Target, shikimate kinase from Hyphomicrobiales: MENVLIYLVGFAGTGKLTIARALAEATSAKVVDNQWINNPIFGLLDHDRLTPYPEGVWRQIDKVREAVLETVATLGAPHASYIFTHEGFEDDASDRQIYEAIRETAQRRKARFLPVRLLCNEDEIAKRVVSPERALRLKSMDPERSRNAVRNSTVLKPNHENELTLDISDKQPADVVVLILEQVAHCKT

Starting design, a 66-residue minibinder: MKYYRDDPKLARVIDEFNREYLADNPSNFVFASGKRFLRRLAERYLPPEEADRIAHEMARSFRYIL

The site spans a target loop from His47 to Pro54, the adjoining helix bearing Glu55 and Trp58, an acidic patch around Asp92 and Asp95, and a flank near Arg145. The binder meets it mainly with its third helix and its N-terminal loop. All structures and binding outcomes here are computed, and none is confirmed by measurement. Each variant is made from and compared with the template, the best design so far.

From what the model says, changing binder Met58 to Arg and Phe62 to Gln likely diminishes binding greatly. In the template, both third-helix residues rest against target Pro52, and Phe62 also meets target Leu50. The variant has no reliable pose, plausibly because polar side chains cover this nonpolar surface poorly.

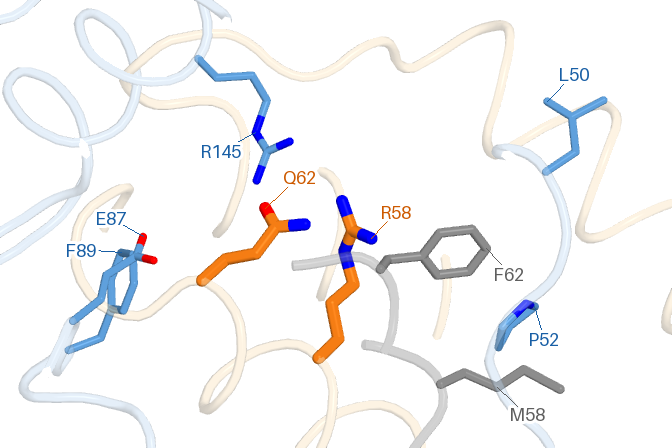
Binder Met58 to Arg and Phe62 to Gln are laid onto the template's pose near target Leu50 and Pro52, with old side chains gray, new ones orange and target residues blue. Each close-up shows one of several predicted models, with close polar atoms joined by dashes; the text counts only contacts that most of the models share.

With binder Glu57 to Arg and Ile65 to Phe, predicted binding improves. Glu57 sits near the like charge of target Glu55, whereas Arg57 forms a salt bridge with it and touches target Trp58. Phe65 keeps isoleucine's contacts with target His47, Arg49, Thr51 and Tyr53 and adds Pro52. Matched charge and a fuller fit may both contribute, and both changes carry forward.

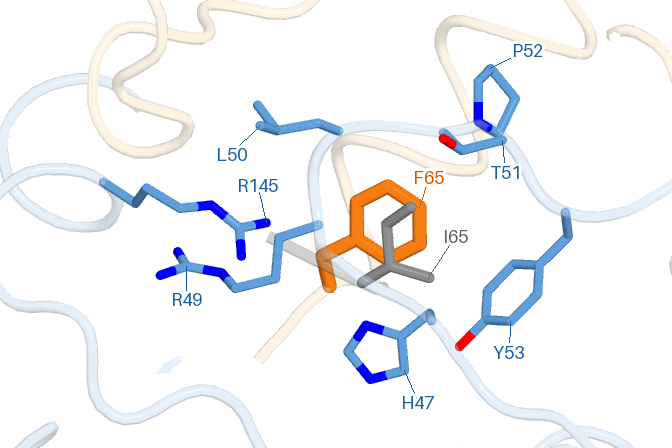
Binder Ile65 to Phe is shown among target His47, Arg49, Thr51, Pro52 and Tyr53.

For binder Arg5 to Val with Ala32 to Val, the computed call is strongly unfavorable. In the template, Arg5 hydrogen-bonds to target Thr51 from the N-terminal loop, while Ala32 in the second helix only grazes target Asp91. Valine's side chain cannot make that bond, which may be why the variant cannot be placed with confidence.

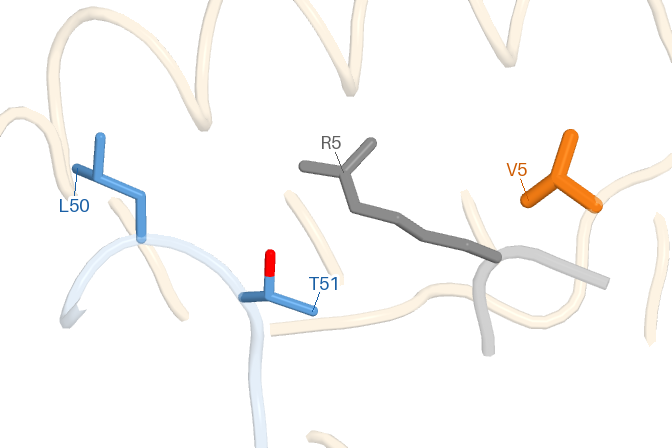
Binder Arg5 to Val is laid onto the template's pose beside target Leu50 and Thr51.

The model suggests that binder Tyr3 to Phe with Ser61 to Val sharply diminishes binding. Tyr3 lies against target Pro54, and Ser61 hydrogen-bonds to the backbone of target Tyr53. No dependable pose emerges. Phenylalanine keeps the ring, so losing the serine hydroxyl seems the likelier cause, though the two are not separated.

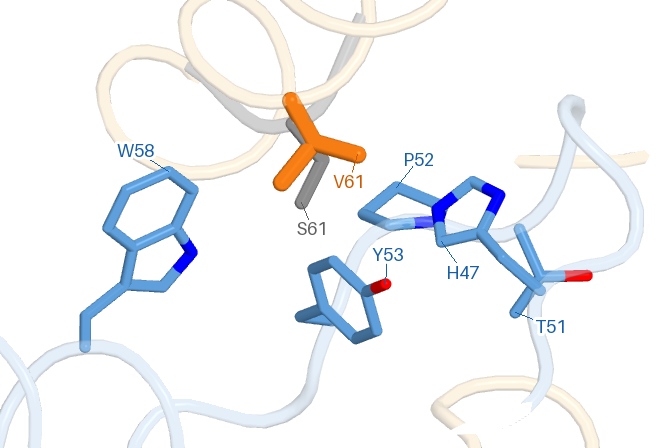
Binder Ser61 to Val is shown near target Pro52, Tyr53 and Trp58.

With binder Tyr4 to Met and Phe31 to Asn, modelled binding weakens greatly. Tyr4 contacts target Pro52 and Glu55, while Phe31, in the second helix, contacts target Phe89, Asp91 and Asp92. The variant's placement is uncertain, perhaps because it gives up aromatic support on both sides of the site.

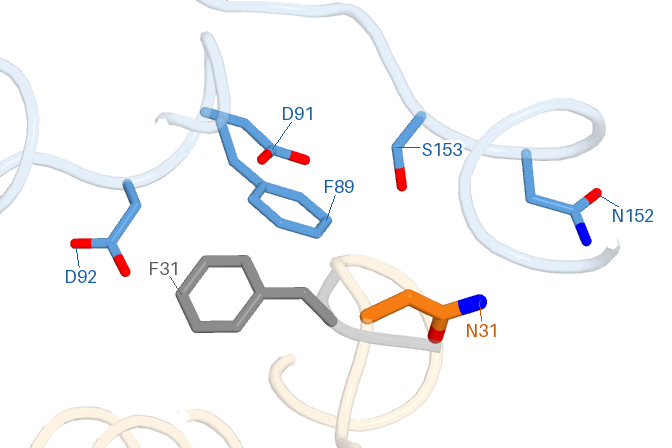
Binder Phe31 to Asn is laid onto the template's pose near target Phe89, Asp91 and Asp92.

For binder Phe62 to Arg with Tyr64 to Phe, the prediction is strongly unfavorable. Arginine puts a charge where a ring covers target Leu50 and Pro52, and Tyr64, next to target Phe42 and Trp58, loses its hydroxyl. The model cannot settle on a pose. As with Gln62, the missing ring is a suspect, but neither variant isolates it.

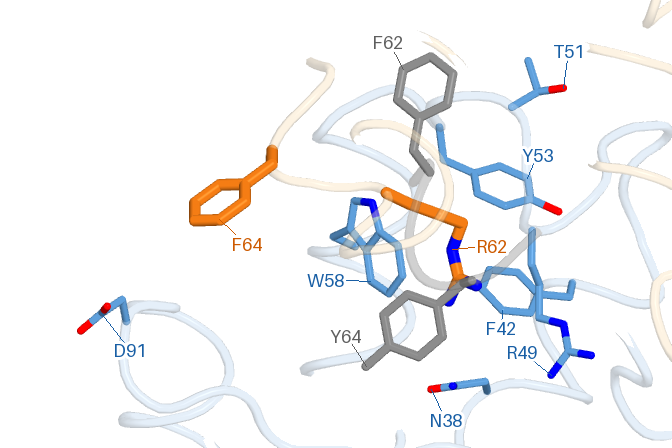
Binder Phe62 to Arg and Tyr64 to Phe are shown with target Phe42, Thr51, Tyr53 and Trp58.

According to the model, binder Tyr64 to His with Leu66 to Ala likely enhances binding. His64 stays against target Phe42 but trades Trp58 for Tyr53. At the binder's C-terminus, Ala66 meets target Arg145 in place of leucine's contacts with Arg49, Leu138 and Lys139. Smaller side chains may let this end seat more comfortably. Both changes join the template.

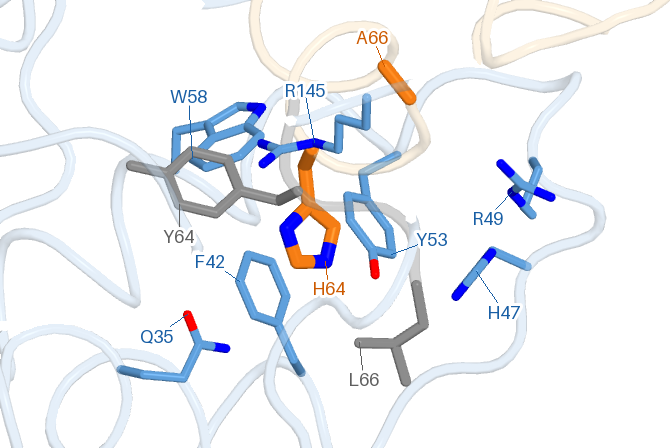
Binder Tyr64 to His and Leu66 to Ala are shown with target Phe42, Tyr53, Trp58 and Arg145.

With binder Ala42 to Leu, His56 to Gln and Phe62 to Tyr, binding is expected to improve. Tyr62 keeps the ring against target Leu50 and Pro52 and adds a hydrogen bond to the Leu50 backbone, a good match for a loop with exposed polar groups. Binder position 56 switches its hydrogen bond from target Ser94 to Asp92, while position 42, in the second helix, has no lasting target contact either way.

Elsewhere, binder Ser61 gains a hydrogen bond to target Trp58, and binder Arg60 gains a salt bridge to target Asp62 while nearing the like charge of target Arg65. No single change can take the credit, and all three carry forward.

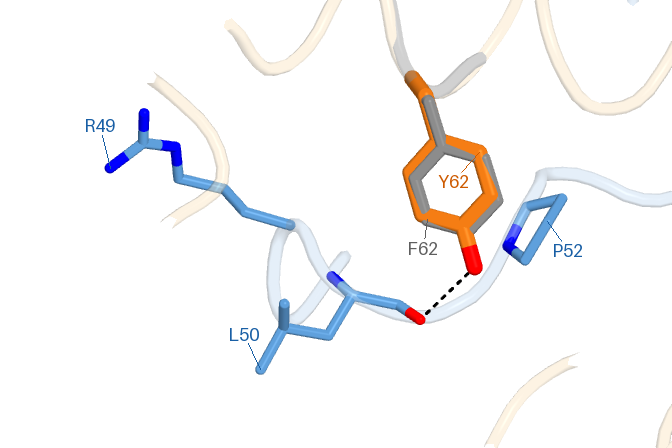
Binder Phe62 to Tyr is shown beside target Arg49, Leu50 and Pro52.

For binder Arg60 to Glu with Phe65 to Thr, the model's call is strongly unfavorable. Glu60 reverses the charge that pairs with target Asp62, and threonine is probably too small to span target His47, Arg49, Thr51 and Tyr53 as Phe65 does. Either could explain the lack of a trustworthy pose.

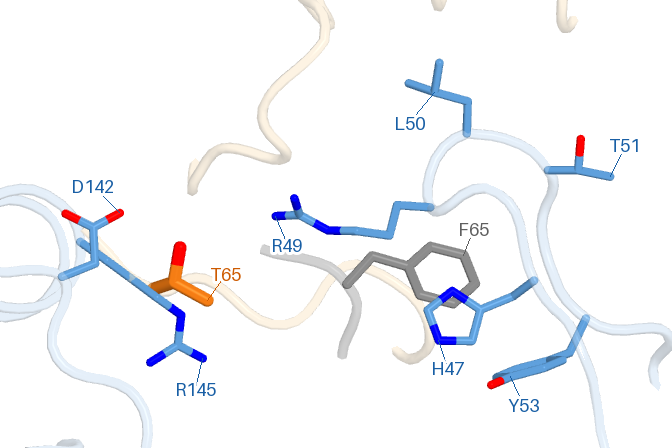
Binder Phe65 to Thr is laid onto the template's pose among target His47, Arg49, Thr51 and Tyr53.

From what the model says, binder Arg63 to Ala with Phe65 to Leu likely diminishes binding. Ala63 gives up salt bridges to target Asp92 and Asp95, a hydrogen bond to the Glu87 backbone and contact with Phe89, making only a backbone hydrogen bond to target Arg145. Leu65 reaches just Arg49 of the target loop. Both losses plausibly matter.

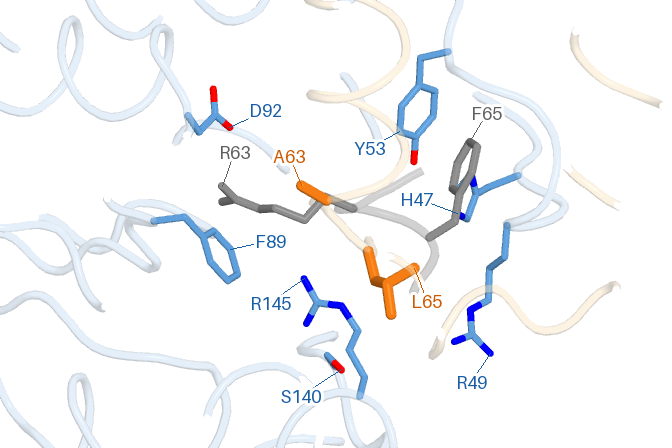
Binder Arg63 to Ala and Phe65 to Leu are shown with target Arg49, Tyr53, Phe89 and Asp92.

With binder Ile14 to Ala, Phe31 to Tyr and Arg60 to Trp, predicted binding weakens greatly. Tyr31 and Trp60 each hydrogen-bond to target Asp92, but the salt bridge to target Asp62 disappears, and Ala14 in the first helix hardly reaches target Pro52, where isoleucine sits snugly. Binder Arg5 also loses target Thr51. The new bonds apparently do not repay these losses.

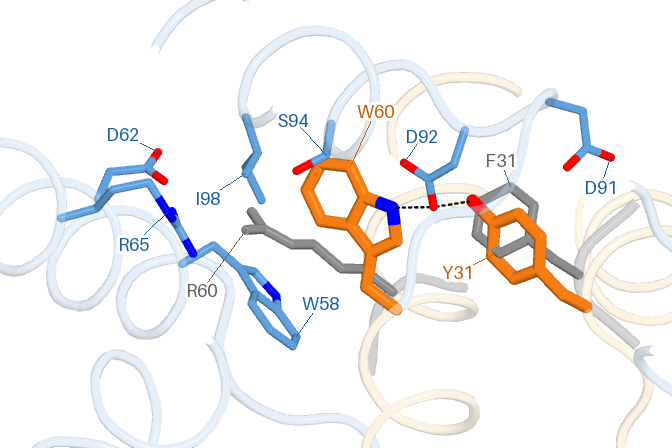
Binder Arg60 to Trp and Phe31 to Tyr are shown near target Trp58, Asp62, Asp92 and Ser94.

For binder Asn18 to Leu, Arg57 to Glu and Tyr62 to Phe, the computed verdict is strongly unfavorable. Asn18, in the first helix, and Tyr62 both hydrogen-bond to the backbone of target Leu50, which neither new side chain can do. Glu57 also returns an acid to the position facing target Glu55. Without a convincing pose, these remain possible causes.

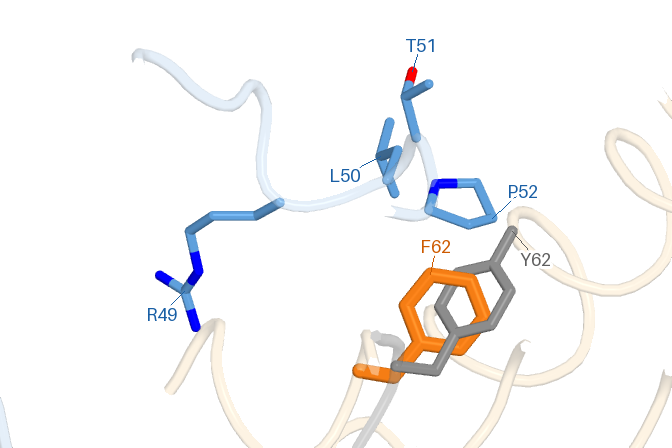
Binder Tyr62 to Phe is shown beside target Leu50, Thr51 and Pro52.

The model indicates that binder Pro26 to Arg, Arg57 to Glu and His64 to Tyr together diminish binding greatly. The loop residue Pro26 nestles against target Arg49 and Leu50, whereas Arg26 brings a like charge to Arg49. Glu57 exchanges contact with target Glu55 for a backbone hydrogen bond to Trp58, and Tyr64 shifts from target Tyr53 back to Trp58. Binder Phe65 and Ala66 lose backbone hydrogen bonds, so repulsion and a looser C-terminus may share the blame.

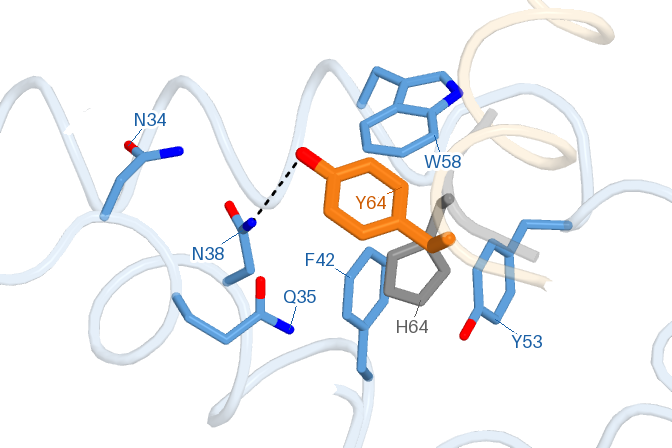
Binder His64 to Tyr is shown among target Phe42, Tyr53 and Trp58.

With binder Tyr3 to Leu, Arg5 to Val and Phe65 to Tyr, computed binding weakens. Tyr65 adds hydrogen bonds to the backbone of target Thr51 and Tyr53. However, Leu3 and Val5 let go of target Pro54 and Thr51, and binder Tyr4 leaves target Pro52. Releasing the N-terminal loop may explain the decline, leaving the value of Tyr65 alone unknown.

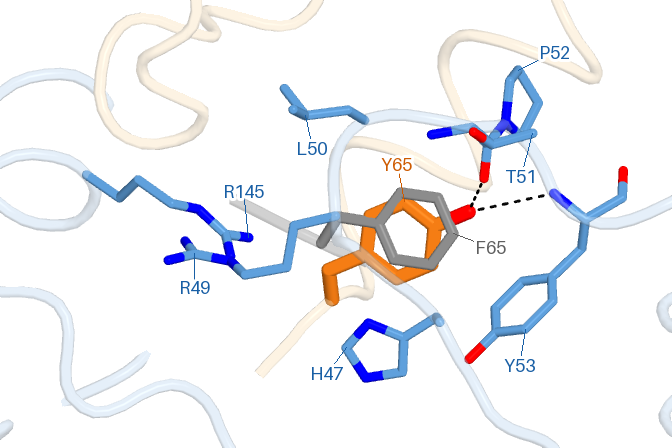
Binder Phe65 to Tyr is shown among target His47, Arg49, Thr51 and Tyr53.

For binder Asp24 to Asn with Arg57 to Glu, the predicted effect is strongly unfavorable. Asp24, in a loop, only brushes target Leu50, and Asn24 makes no stable contact. Glu57 sets a negative charge beside target Glu55, where the template has arginine. Repulsion is the likelier explanation, although binder Pro26 and Val30 also lose their target contacts.

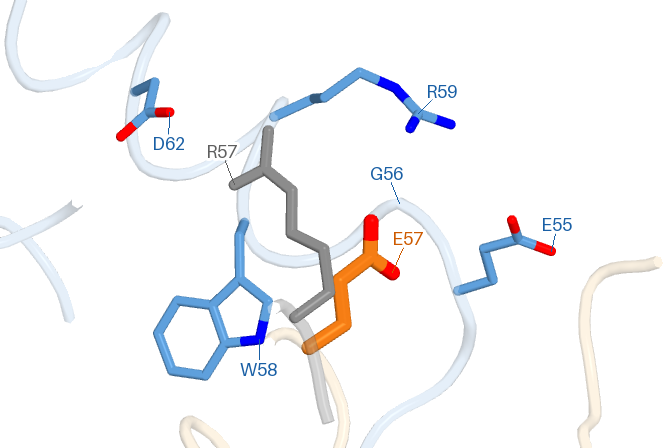
Binder Arg57 to Glu is shown near target Glu55, Trp58, Arg59 and Asp62.

The best design overall combines binder Ala42 to Leu, His56 to Gln, Glu57 to Arg, Phe62 to Tyr, Tyr64 to His, Ile65 to Phe and Leu66 to Ala. It is predicted to bind far better than the start, with a confidently modelled interface.

Final design: MKYYRDDPKLARVIDEFNREYLADNPSNFVFASGKRFLRRLLERYLPPEEADRIAQRMARSYRHFA

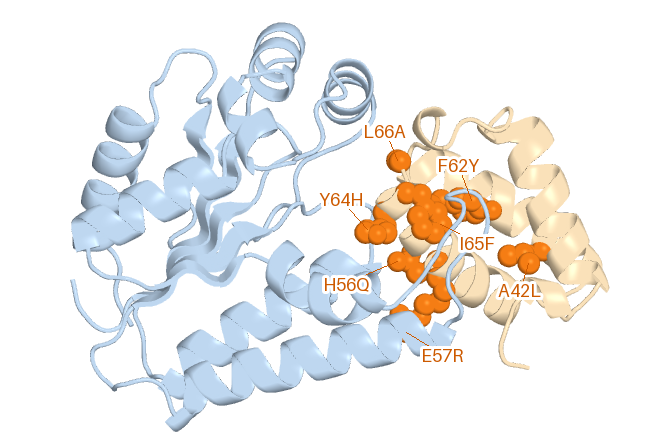
The whole final complex is shown with the target pale blue, the binder pale orange and side chains that differ from the start as orange spheres.

The predictions favor a binder that covers target Leu50 and Pro52 while hydrogen-bonding to that loop's backbone. In the binder, this means nonpolar Ile14 and Met58, polar Asn18 and Ser61, and Tyr62, which does both jobs. They also favor an aromatic ring at binder position 65 against the same loop, flanked by compact His64 and Ala66, with support from Tyr3, Tyr4, Arg5 and Phe31. The target's acids call for positive partners: binder Arg57 by target Glu55, binder Arg60 by target Asp62, and binder Arg63 by target Asp92 and Asp95.

The predictions disfavor acids at binder positions 57 and 60, a positive charge at 26, loss of the ring at 62 or 65, valine at 61 and trimming the N-terminal side chains. Because every variant combines changes, each of these preferences is an inference from grouped results.